# Fitting a nanobody to a helix and a strand edge of UPF0102 protein UZ05_CHB002000776

A site that mixes acidic side chains, hydrophobic patches and exposed backbone poses a problem of water: every polar group that a binder buries needs a new partner. Here such a site lay on UPF0102 protein UZ05_CHB002000776, from the Bacteroidota/Chlorobiota group, and the binder was a nanobody. All structures and binding effects below were model predictions, and experiments might show otherwise.

Target sequence: MNLGKRGEEIARKYFEELGFELAAENYRFERAETDLIVKDDSKKLIVFVEVKTRRNKKYGEPEESISEKKVQQLIKSAQGFVMMNPQYEDYEKRFDVASIMITGGKEELRHLENVI

Starting nanobody: EVQLVESGGGLVQPGGSLRLSCVGSGRTDSILFMGWYRQAPGQEPEFLARITRNGYINYADSVKGRFTISRDLAKSTVYLQMDYLKPEDTAVYYCNALSSYYLEEAWGQGTQVTVSS

Predicted complex (target, then binder):
């Protein structure tokens, strides 16, 4: 299993343990991608999650920092998701980052809410 | 729906400073971020800065260190402090915002900034 798939599995489990349900994984709309989409129907909330998986801190830019290109990709794929799923039109949408460090079999996850 | 109105543009000499304001009205409680773009004649629009609901800030590399975005949550207002202005900063500056329910971008009408001796 490659590092990216491992990070996505860790993130999915984390959000499920928080009480979210999976809405989509690796969602694509017109070449724009979102790694993980989860929902909480009781709160009328959809969360679009960028999963960042790293092995060490030499890639340690601020975790809330995402490129403008990636911001536009996240917005575009989220717009597509809502267009194709109009039952969520009145849900609040949120964009989060799950930053995962995997070192020697140990896993550390940091969850940053409302990064967009 | 959110409406945005920019102000604070004008003429300034090279090396000078200018502060732009953008006031949001309407459903401002649904705003995920507010930000700034600019467009010079014949150029594509350029992203400058964004501040999110939780206060995360992103800057374009071209303006990092010279421009500062800030906000007043109580007034639903975002500011762009522009220092050490250059003729190349001459453009129409636009405020934008993204709403949480429809993921629809709102744009202001723009304010002209001219940097000239």
């Amino acid at each position: 299993m490659n590092l990216g798939k491992r990070g996505e599995e860790i993130a999915r489990k984390y959000f499920e343990e928080l009480g979210f349900e999976l809405a989509a994984e690796n969602y694509r709309f017109e070449r724009a991608e979102t790694d993980l989409i989860v929902k909480d129907d009781s709160k009328k909330l959809i969360v679009f999650v960028e999963v960042k998986t790293r092995r060490n801190k030499k890639y340690g830019e601020p975790e809330e920092s995402i490129s403008e290109k990636k911001v536009q990709q996240l917005i575009k794929s989220a717009q597509g998701f809502v267009m194709m799923n109009p039952q969520y039109e009145d849900y609040e949408k949120r964009f989060d980052v799950a930053s995962i460090m995997i070192t020697g079999g140990k896993e550390e996850l940091r969850h940053l809410e409302n990064v967009i | 729906e959110v409406q945005l109105v920019e102000s604070g543009g004008g003429l300034v000499q090279p090396g000078g400073s200018l502060r732009l304001s953008c006031v949001g009205s309407g459903r401002t409680d649904s705003i995920l971020f507010m930000g700034w773009y600019r467009q010079a004649p014949g150029q594509e629009p350029e992203f400058l800065a964004r501040i999110t609901r939780n206060g995360y800030i992103n800057y374009a590399d071209s303006v990092k260190g010279r421009f500062t975005i800030s906000r007043d949550l109580a007034k639903s207002t975002v500011y762009l402090q522009m220092d050490y202005l250059k003729p190349e900063d001459t453009a129409v500056y636009y405020c934008n915002a993204l709403s949480s329910y429809y993921l629809e971008e709102a744009w202001g009408q723009g304010t002209q900034v001219t940097v000239s001796s």

Numbering ran sequentially along each chain, without an antibody scheme. The binder's CDR2 loop lay near the target's C-terminal residues, while CDR3 reached between the helix carrying target Ile75 and the strand carrying target Lys93.

## Thr52→Asn + Tyr102→Asp + Glu105→Phe

Binder Thr52 rested on target Val115 and Ile116, Tyr102 touched target Glu89, and Glu105 had no lasting partner. The edits left the nanobody a stronger predicted binder, and the variant became the current lead.

Asn52 hydrogen-bonded to the backbone of target Asn114 and Ile116, Phe105 covered target Ile75, and Asp102 made no stable contact. The amide's bonds and the ring's burial probably helped, though their shares could not be separated.

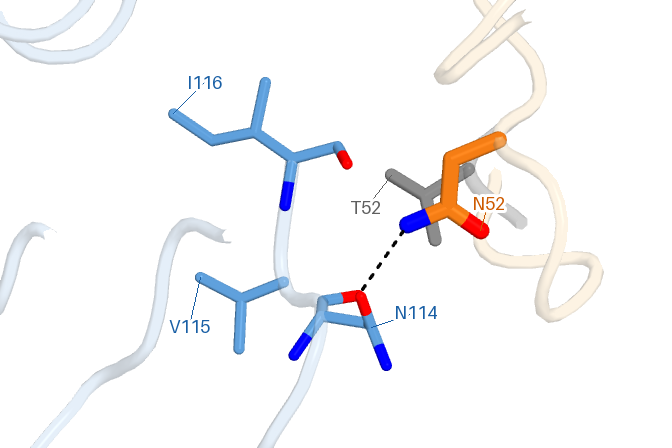
Thr52→Asn, with the old side chain gray, the new one orange, and target Asn114, Val115 and Ile116 blue. Dashes in these pictures mark polar contacts in a single prediction; the text goes by what most predictions agree on, which may be fewer bonds.

## Ser100→Gly + Tyr101→Trp + Leu103→Lys

In CDR3, the backbones of Ser100 and Tyr101 bonded to target Lys93, while Leu103 nestled among target Ala78, Gln79, Lys93 and Phe95. The variant lost much of its predicted affinity.

The binder shifted, Gly100 let go of the strand, and Trp101 moved against target Phe95. Lys103 kept only a backbone bond to target Gln79. Added flexibility and a charge in a largely nonpolar niche may have unseated the loop.

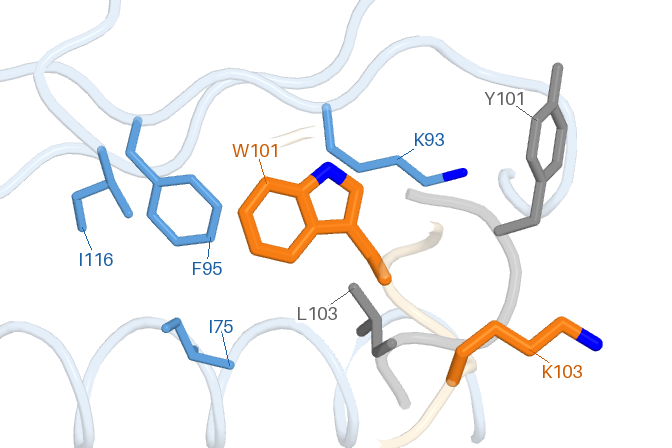
Tyr101→Trp + Leu103→Lys near target Ile75, Lys93 and Phe95, with the old binder laid onto the new pose.

## Arg53→Thr + Tyr101→Asn

Arg53 in CDR2 formed a salt bridge with target Glu92, and Tyr101 lay across target Asp90, Tyr91 and Glu92. Applied to the current lead, the edits yielded a looser binder in the model.

Thr53 only grazed target Asn114, and Asn101 kept the backbone bond without the ring's packing. Either the missing charge pair or the missing ring could have explained the decline.

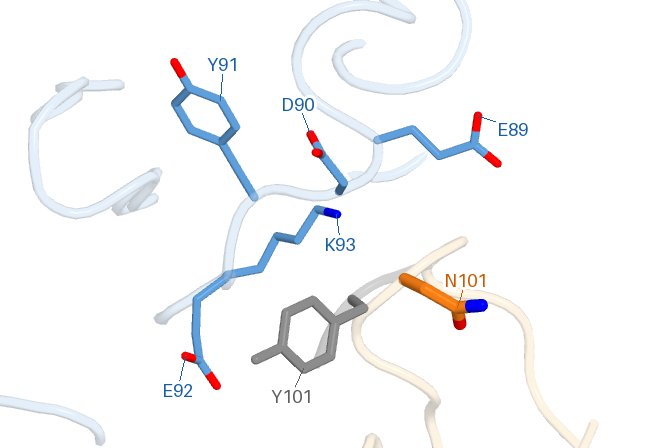
Tyr101→Asn beside the target stretch from Glu89 to Lys93.

## Arg50→Tyr + Asn52→Met + Leu103→Tyr

Arg50 in CDR2 paired with target Glu68, Asn52 held the target's C-terminal backbone, and Leu103 filled the niche between helix and strand. The variant showed much poorer predicted binding.

No reliable binding arrangement emerged, so new contacts could not be read. Chemically, the edits removed a positive charge and a hydrogen-bonding amide, and tyrosine may have crowded the niche.

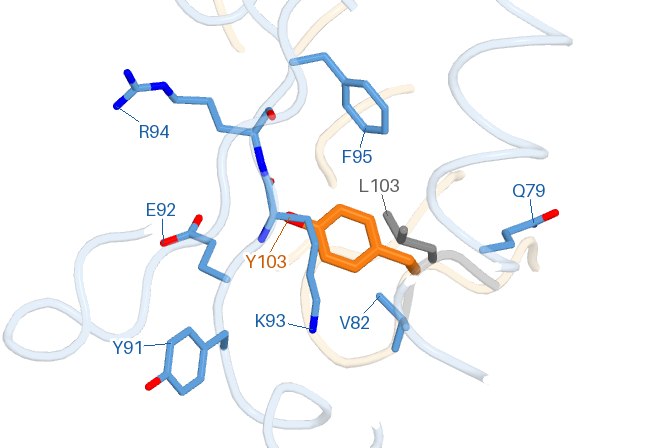
Leu103→Tyr near target Gln79, Val82, Lys93 and Phe95, with the variant laid onto the earlier pose.

## Tyr101→Leu + Phe105→Ile

Both binder rings touched the target, Tyr101 along Asp90 to Glu92 and Phe105 at Ile75. Replacing them left the nanobody a weaker predicted binder.

Leu101 kept its backbone bond but packed only against target Glu92, and Ile105 lost touch with the helix. Contacts gained elsewhere, including a bond from binder Ser100 to target Glu92, apparently did not make up for the rings' reach.

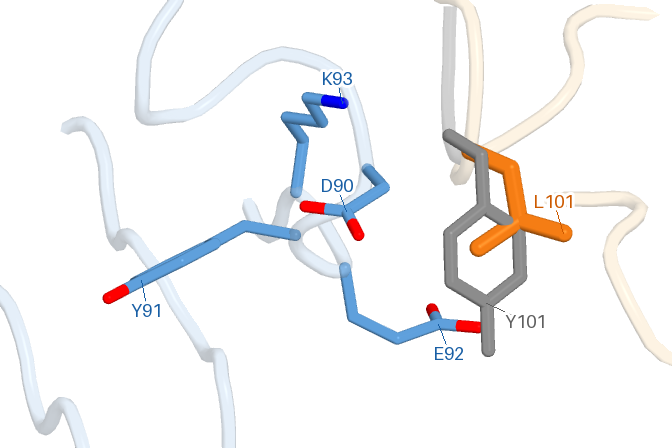
Tyr101→Leu beside target Asp90, Tyr91, Glu92 and Lys93.

## Arg50→Asn + Leu103→Ile + Phe105→Trp

All these binder positions met the target helix: Arg50 at Glu68, Leu103 at Ala78 and Gln79, and Phe105 at Ile75. The variant lost predicted affinity heavily.

The model could not place it with confidence. Asparagine cannot form a salt bridge, and isoleucine branches closer to the backbone than leucine, so both charge and shape may have mattered.

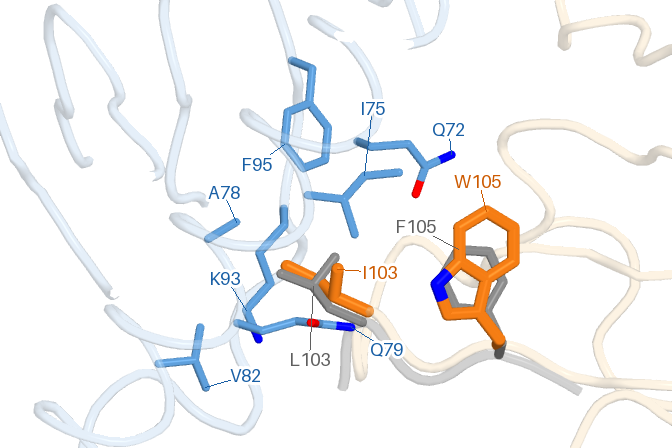
Leu103→Ile + Phe105→Trp among target Ile75, Ala78, Gln79 and Phe95.

## Leu98→Ala + Tyr101→Leu

Leu98 in CDR3 leaned on target Ile75, while Tyr101 covered target Asp90 to Glu92. The edits yielded a far looser binder in the prediction.

Ala98 no longer reached the target, and Leu101 retained just its backbone bond. Tyr101→Leu had cost less when paired with Phe105→Ile, suggesting that shortening Leu98 was the more damaging way to uncover target Ile75.

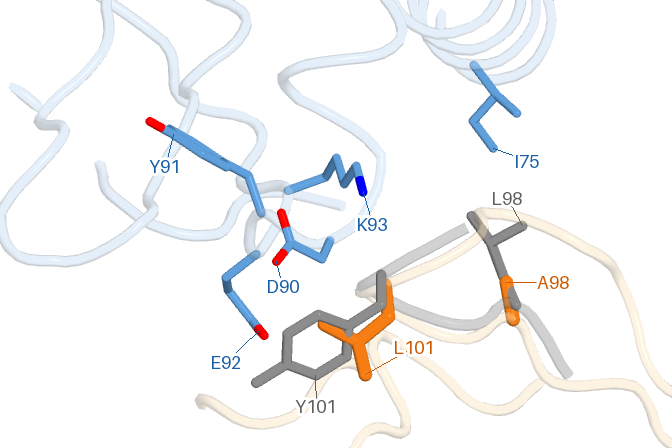
Leu98→Ala + Tyr101→Leu with target Ile75 and Asp90 to Lys93.

## Arg50→Glu + Leu98→Ala

Binder Arg50 and Leu98 held the target helix at Glu68 and Ile75, respectively. The variant showed far poorer computed binding.

Its position on the target was uncertain. A carboxylate facing target Glu68 would be expected to turn attraction into repulsion, compounding the loss of leucine's hydrophobic surface.

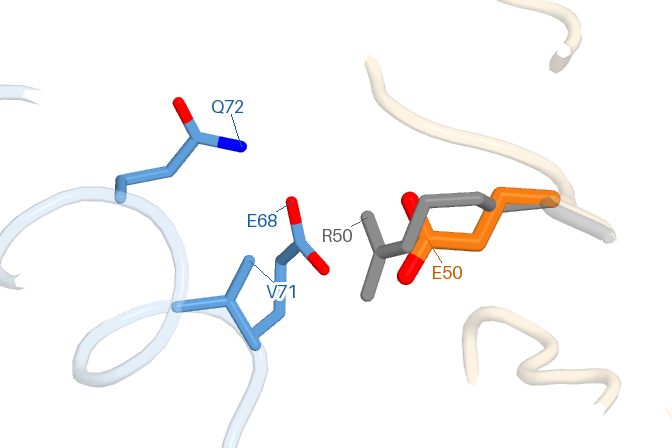
Arg50→Glu near target Glu68, Val71 and Gln72, with the variant laid onto the earlier pose.

## Arg53→Pro + Leu103→Asn

Binder Arg53 bridged to target Glu92, and Leu103 sat between target Ala78 and Phe95. The edits left the nanobody a much weaker binder in the model.

No dependable complex was predicted. Proline removed the charge and may have distorted CDR2, while asparagine would be costly to strip of water in a nonpolar niche.

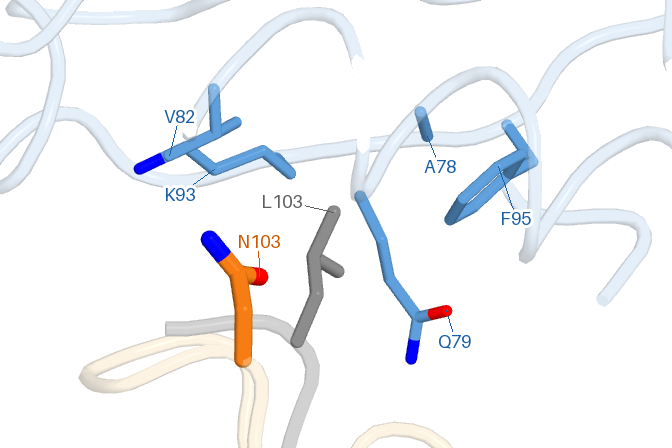
Leu103→Asn near target Ala78, Gln79 and Phe95, with the variant laid onto the earlier pose.

## Leu98→Asn + Tyr101→Asp + Leu103→Phe

Binder Leu98 touched target Ile75, Tyr101 lay over target Asp90 and Glu92, and Leu103 occupied its niche. The variant suffered a large loss of predicted affinity.

Its contacts could not be assigned reliably. Plausible causes included a polar amide against a hydrophobic patch, an acid beside other acids, and a rigid ring where leucine had fitted.

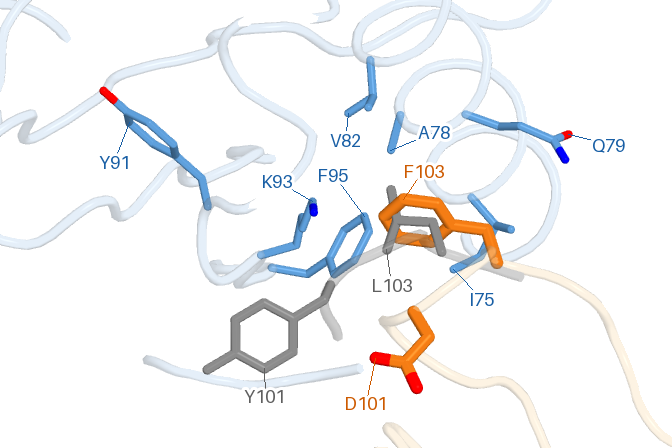
Tyr101→Asp + Leu103→Phe with target Ala78, Gln79, Tyr91, Lys93 and Phe95.

## Leu98→Tyr + Tyr101→Phe + Leu103→Ser

The binder's leucines met the target helix around Ile75 and Ala78, and Tyr101 met the loop at target Asp90 and Tyr91. These edits yielded a much looser modelled binder.

No trustworthy placement was found. Phenylalanine preserved the ring at 101, so suspicion fell more on the enlarged side chain at 98 and the shrunken one at 103, though neither was tested alone.

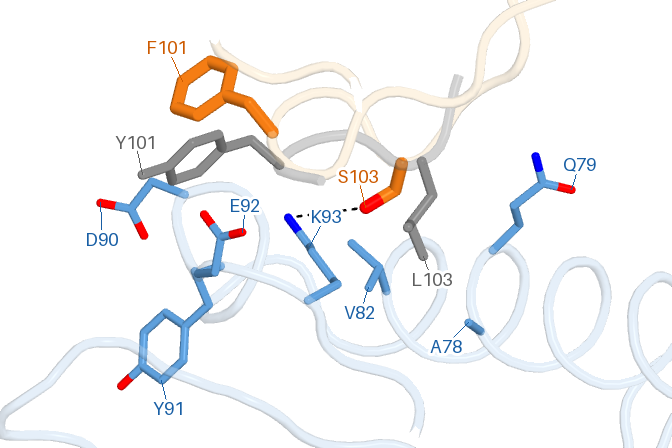
Tyr101→Phe + Leu103→Ser with target Ala78, Gln79, Val82 and Asp90 to Lys93.

## Arg53→Tyr + Leu98→Ser + Ser100→Asp

Binder Arg53 paired with target Glu92, Leu98 covered target Ile75, and Ser100 bonded backbone to backbone with target Lys93. The variant showed sharply poorer predicted binding.

The geometry of the complex remained unsettled. Removing a cation and adding an anion probably suited this acidic surface badly, and serine offered little hydrophobic cover.

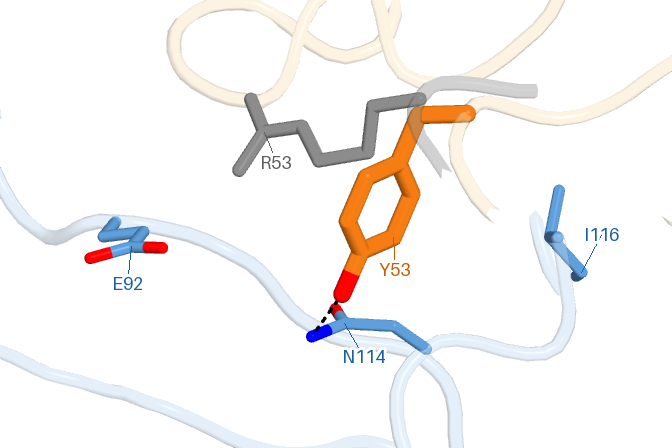
Arg53→Tyr with target Glu92, Asn114 and Ile116.

## Tyr101→Trp + Leu103→Met

Binder Tyr101 spanned target Asp90 to Glu92, and Leu103 touched both the helix and the strand. The variant lost affinity in the prediction.

Met103 kept leucine's contacts and also reached target Val82, but Trp101 merely brushed target Glu89 and Lys93. Binder Ser100 still bonded to target Lys93, though no longer backbone to backbone. The larger ring may have disturbed the strand pairing.

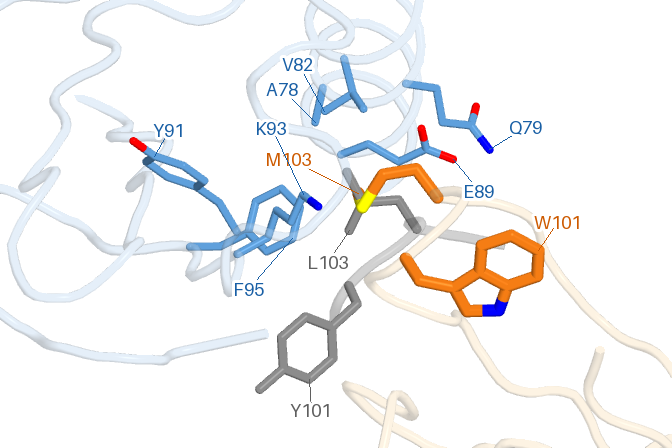
Tyr101→Trp + Leu103→Met with target Val82, Glu89, Lys93 and Phe95.

## Arg50→Ser + Tyr101→Arg

Binder Arg50 countered the charge of target Glu68, while Tyr101 rested on target Asp90 to Glu92. The edits yielded a far looser predicted binder.

Ser50 found no steady partner, and Arg101 kept the backbone bond and touched target Glu92 without forming a salt bridge. A positive charge elsewhere apparently could not replace a well-placed ion pair and an aromatic ring.

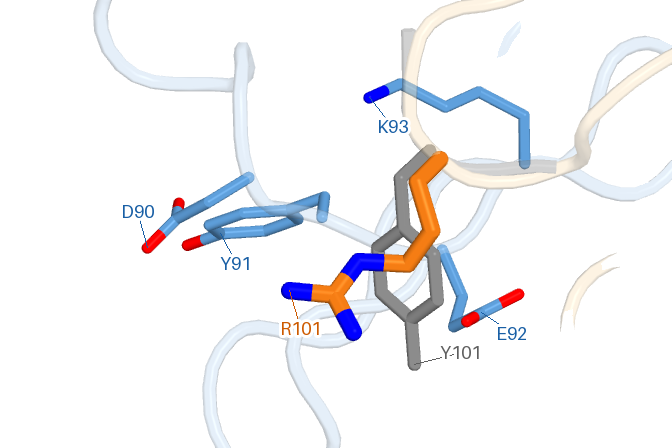
Tyr101→Arg beside target Asp90, Tyr91, Glu92 and Lys93.

## Tyr56→Arg + Glu104→Val

Tyr56 in CDR2 lay against target Val115, whereas Glu104 in CDR3 made no persistent contact. The variant showed better predicted binding and became the current lead.

Arg56 still touched target Val115, Val104 remained unengaged, and binder Arg50 gained contact with target Val71. These contacts explained little, although both edits made the binder more positive, which may have suited the acidic site.

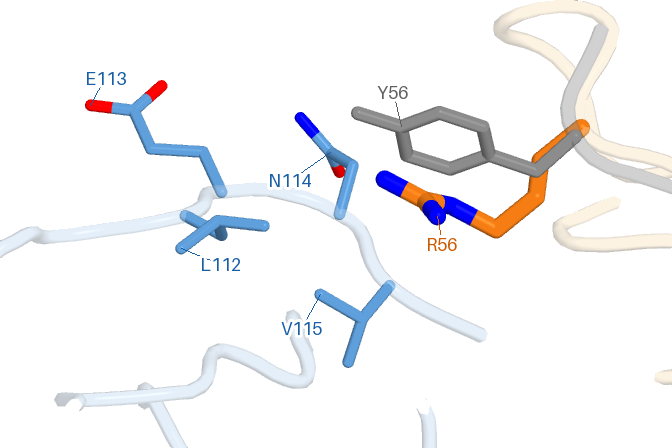
Tyr56→Arg beside target Leu112, Glu113, Asn114 and Val115.

## Arg53→Lys + Asn54→Val

In CDR2, Arg53 bridged to target Glu92 and Asn54 rested on target Asn114. The variant gained predicted affinity over the current lead, and both edits were kept.

Lys53 preserved the salt bridge and Val54 the packing, while binder Arg56 gained a hydrogen bond to the backbone of target Asn114. A small adjustment of the loop may have been responsible, but neither edit could be credited alone.

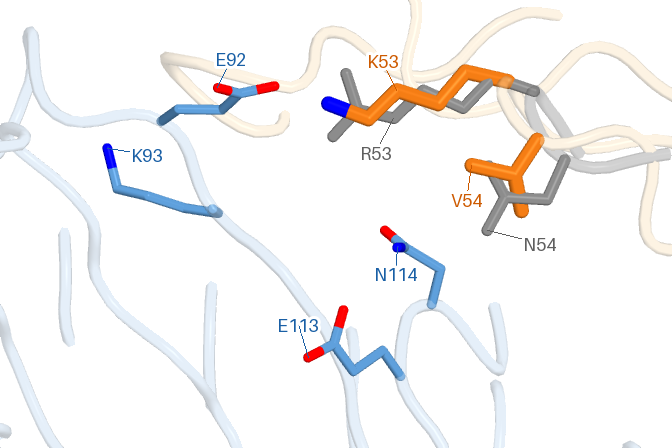
Arg53→Lys + Asn54→Val with target Glu92, Lys93, Glu113 and Asn114.

## The resulting design

The best design carried Thr52→Asn + Arg53→Lys + Asn54→Val + Tyr56→Arg + Tyr102→Asp + Glu104→Val + Glu105→Phe. It was predicted to bind far better than the start, with a confidently modelled interface. Binder Asp102 nevertheless sat near the like-charged target Glu89, a reminder that a retained edit need not have helped.

Final sequence: EVQLVESGGGLVQPGGSLRLSCVGSGRTDSILFMGWYRQAPGQEPEFLARINKVGRINYADSVKGRFTISRDLAKSTVYLQMDYLKPEDTAVYYCNALSSYDLVFAWGQGTQVTVSS

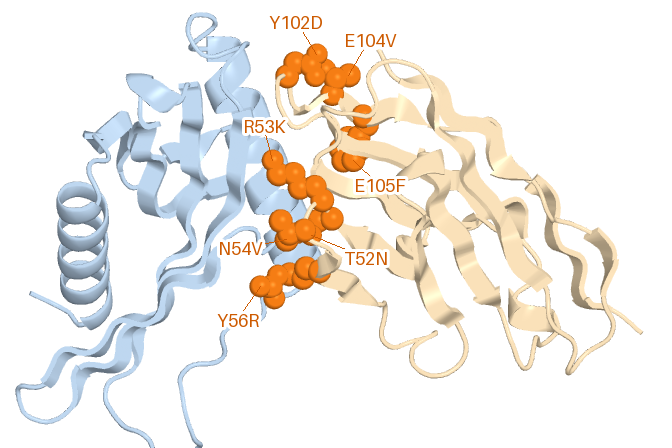
The final complex, with the target pale blue, the binder pale orange, and side chains that differ from the start as orange spheres.

## What this target wants

The predictions favored cations placed directly against the target's acids: arginine at binder position 50 for Glu68, and lysine or arginine at 53 for Glu92. They favored hydrophobic cover of target Ile75 by binder Phe33, Leu98 and Phe105, and leucine at 103 between helix and strand. Tyrosine at 101 suited the surface from target Asp90 to Glu92, while binder Ser100, Asn52 and Arg56 supplied partners for exposed target backbone.

They disfavored removing the salt bridges, putting small, polar or aromatic side chains in place of binder Leu98 or Leu103, and replacing Tyr101. Because edits always came in groups, these preferences were inferences from recurring patterns. Predicted gains came from keeping that core chemistry and editing around it.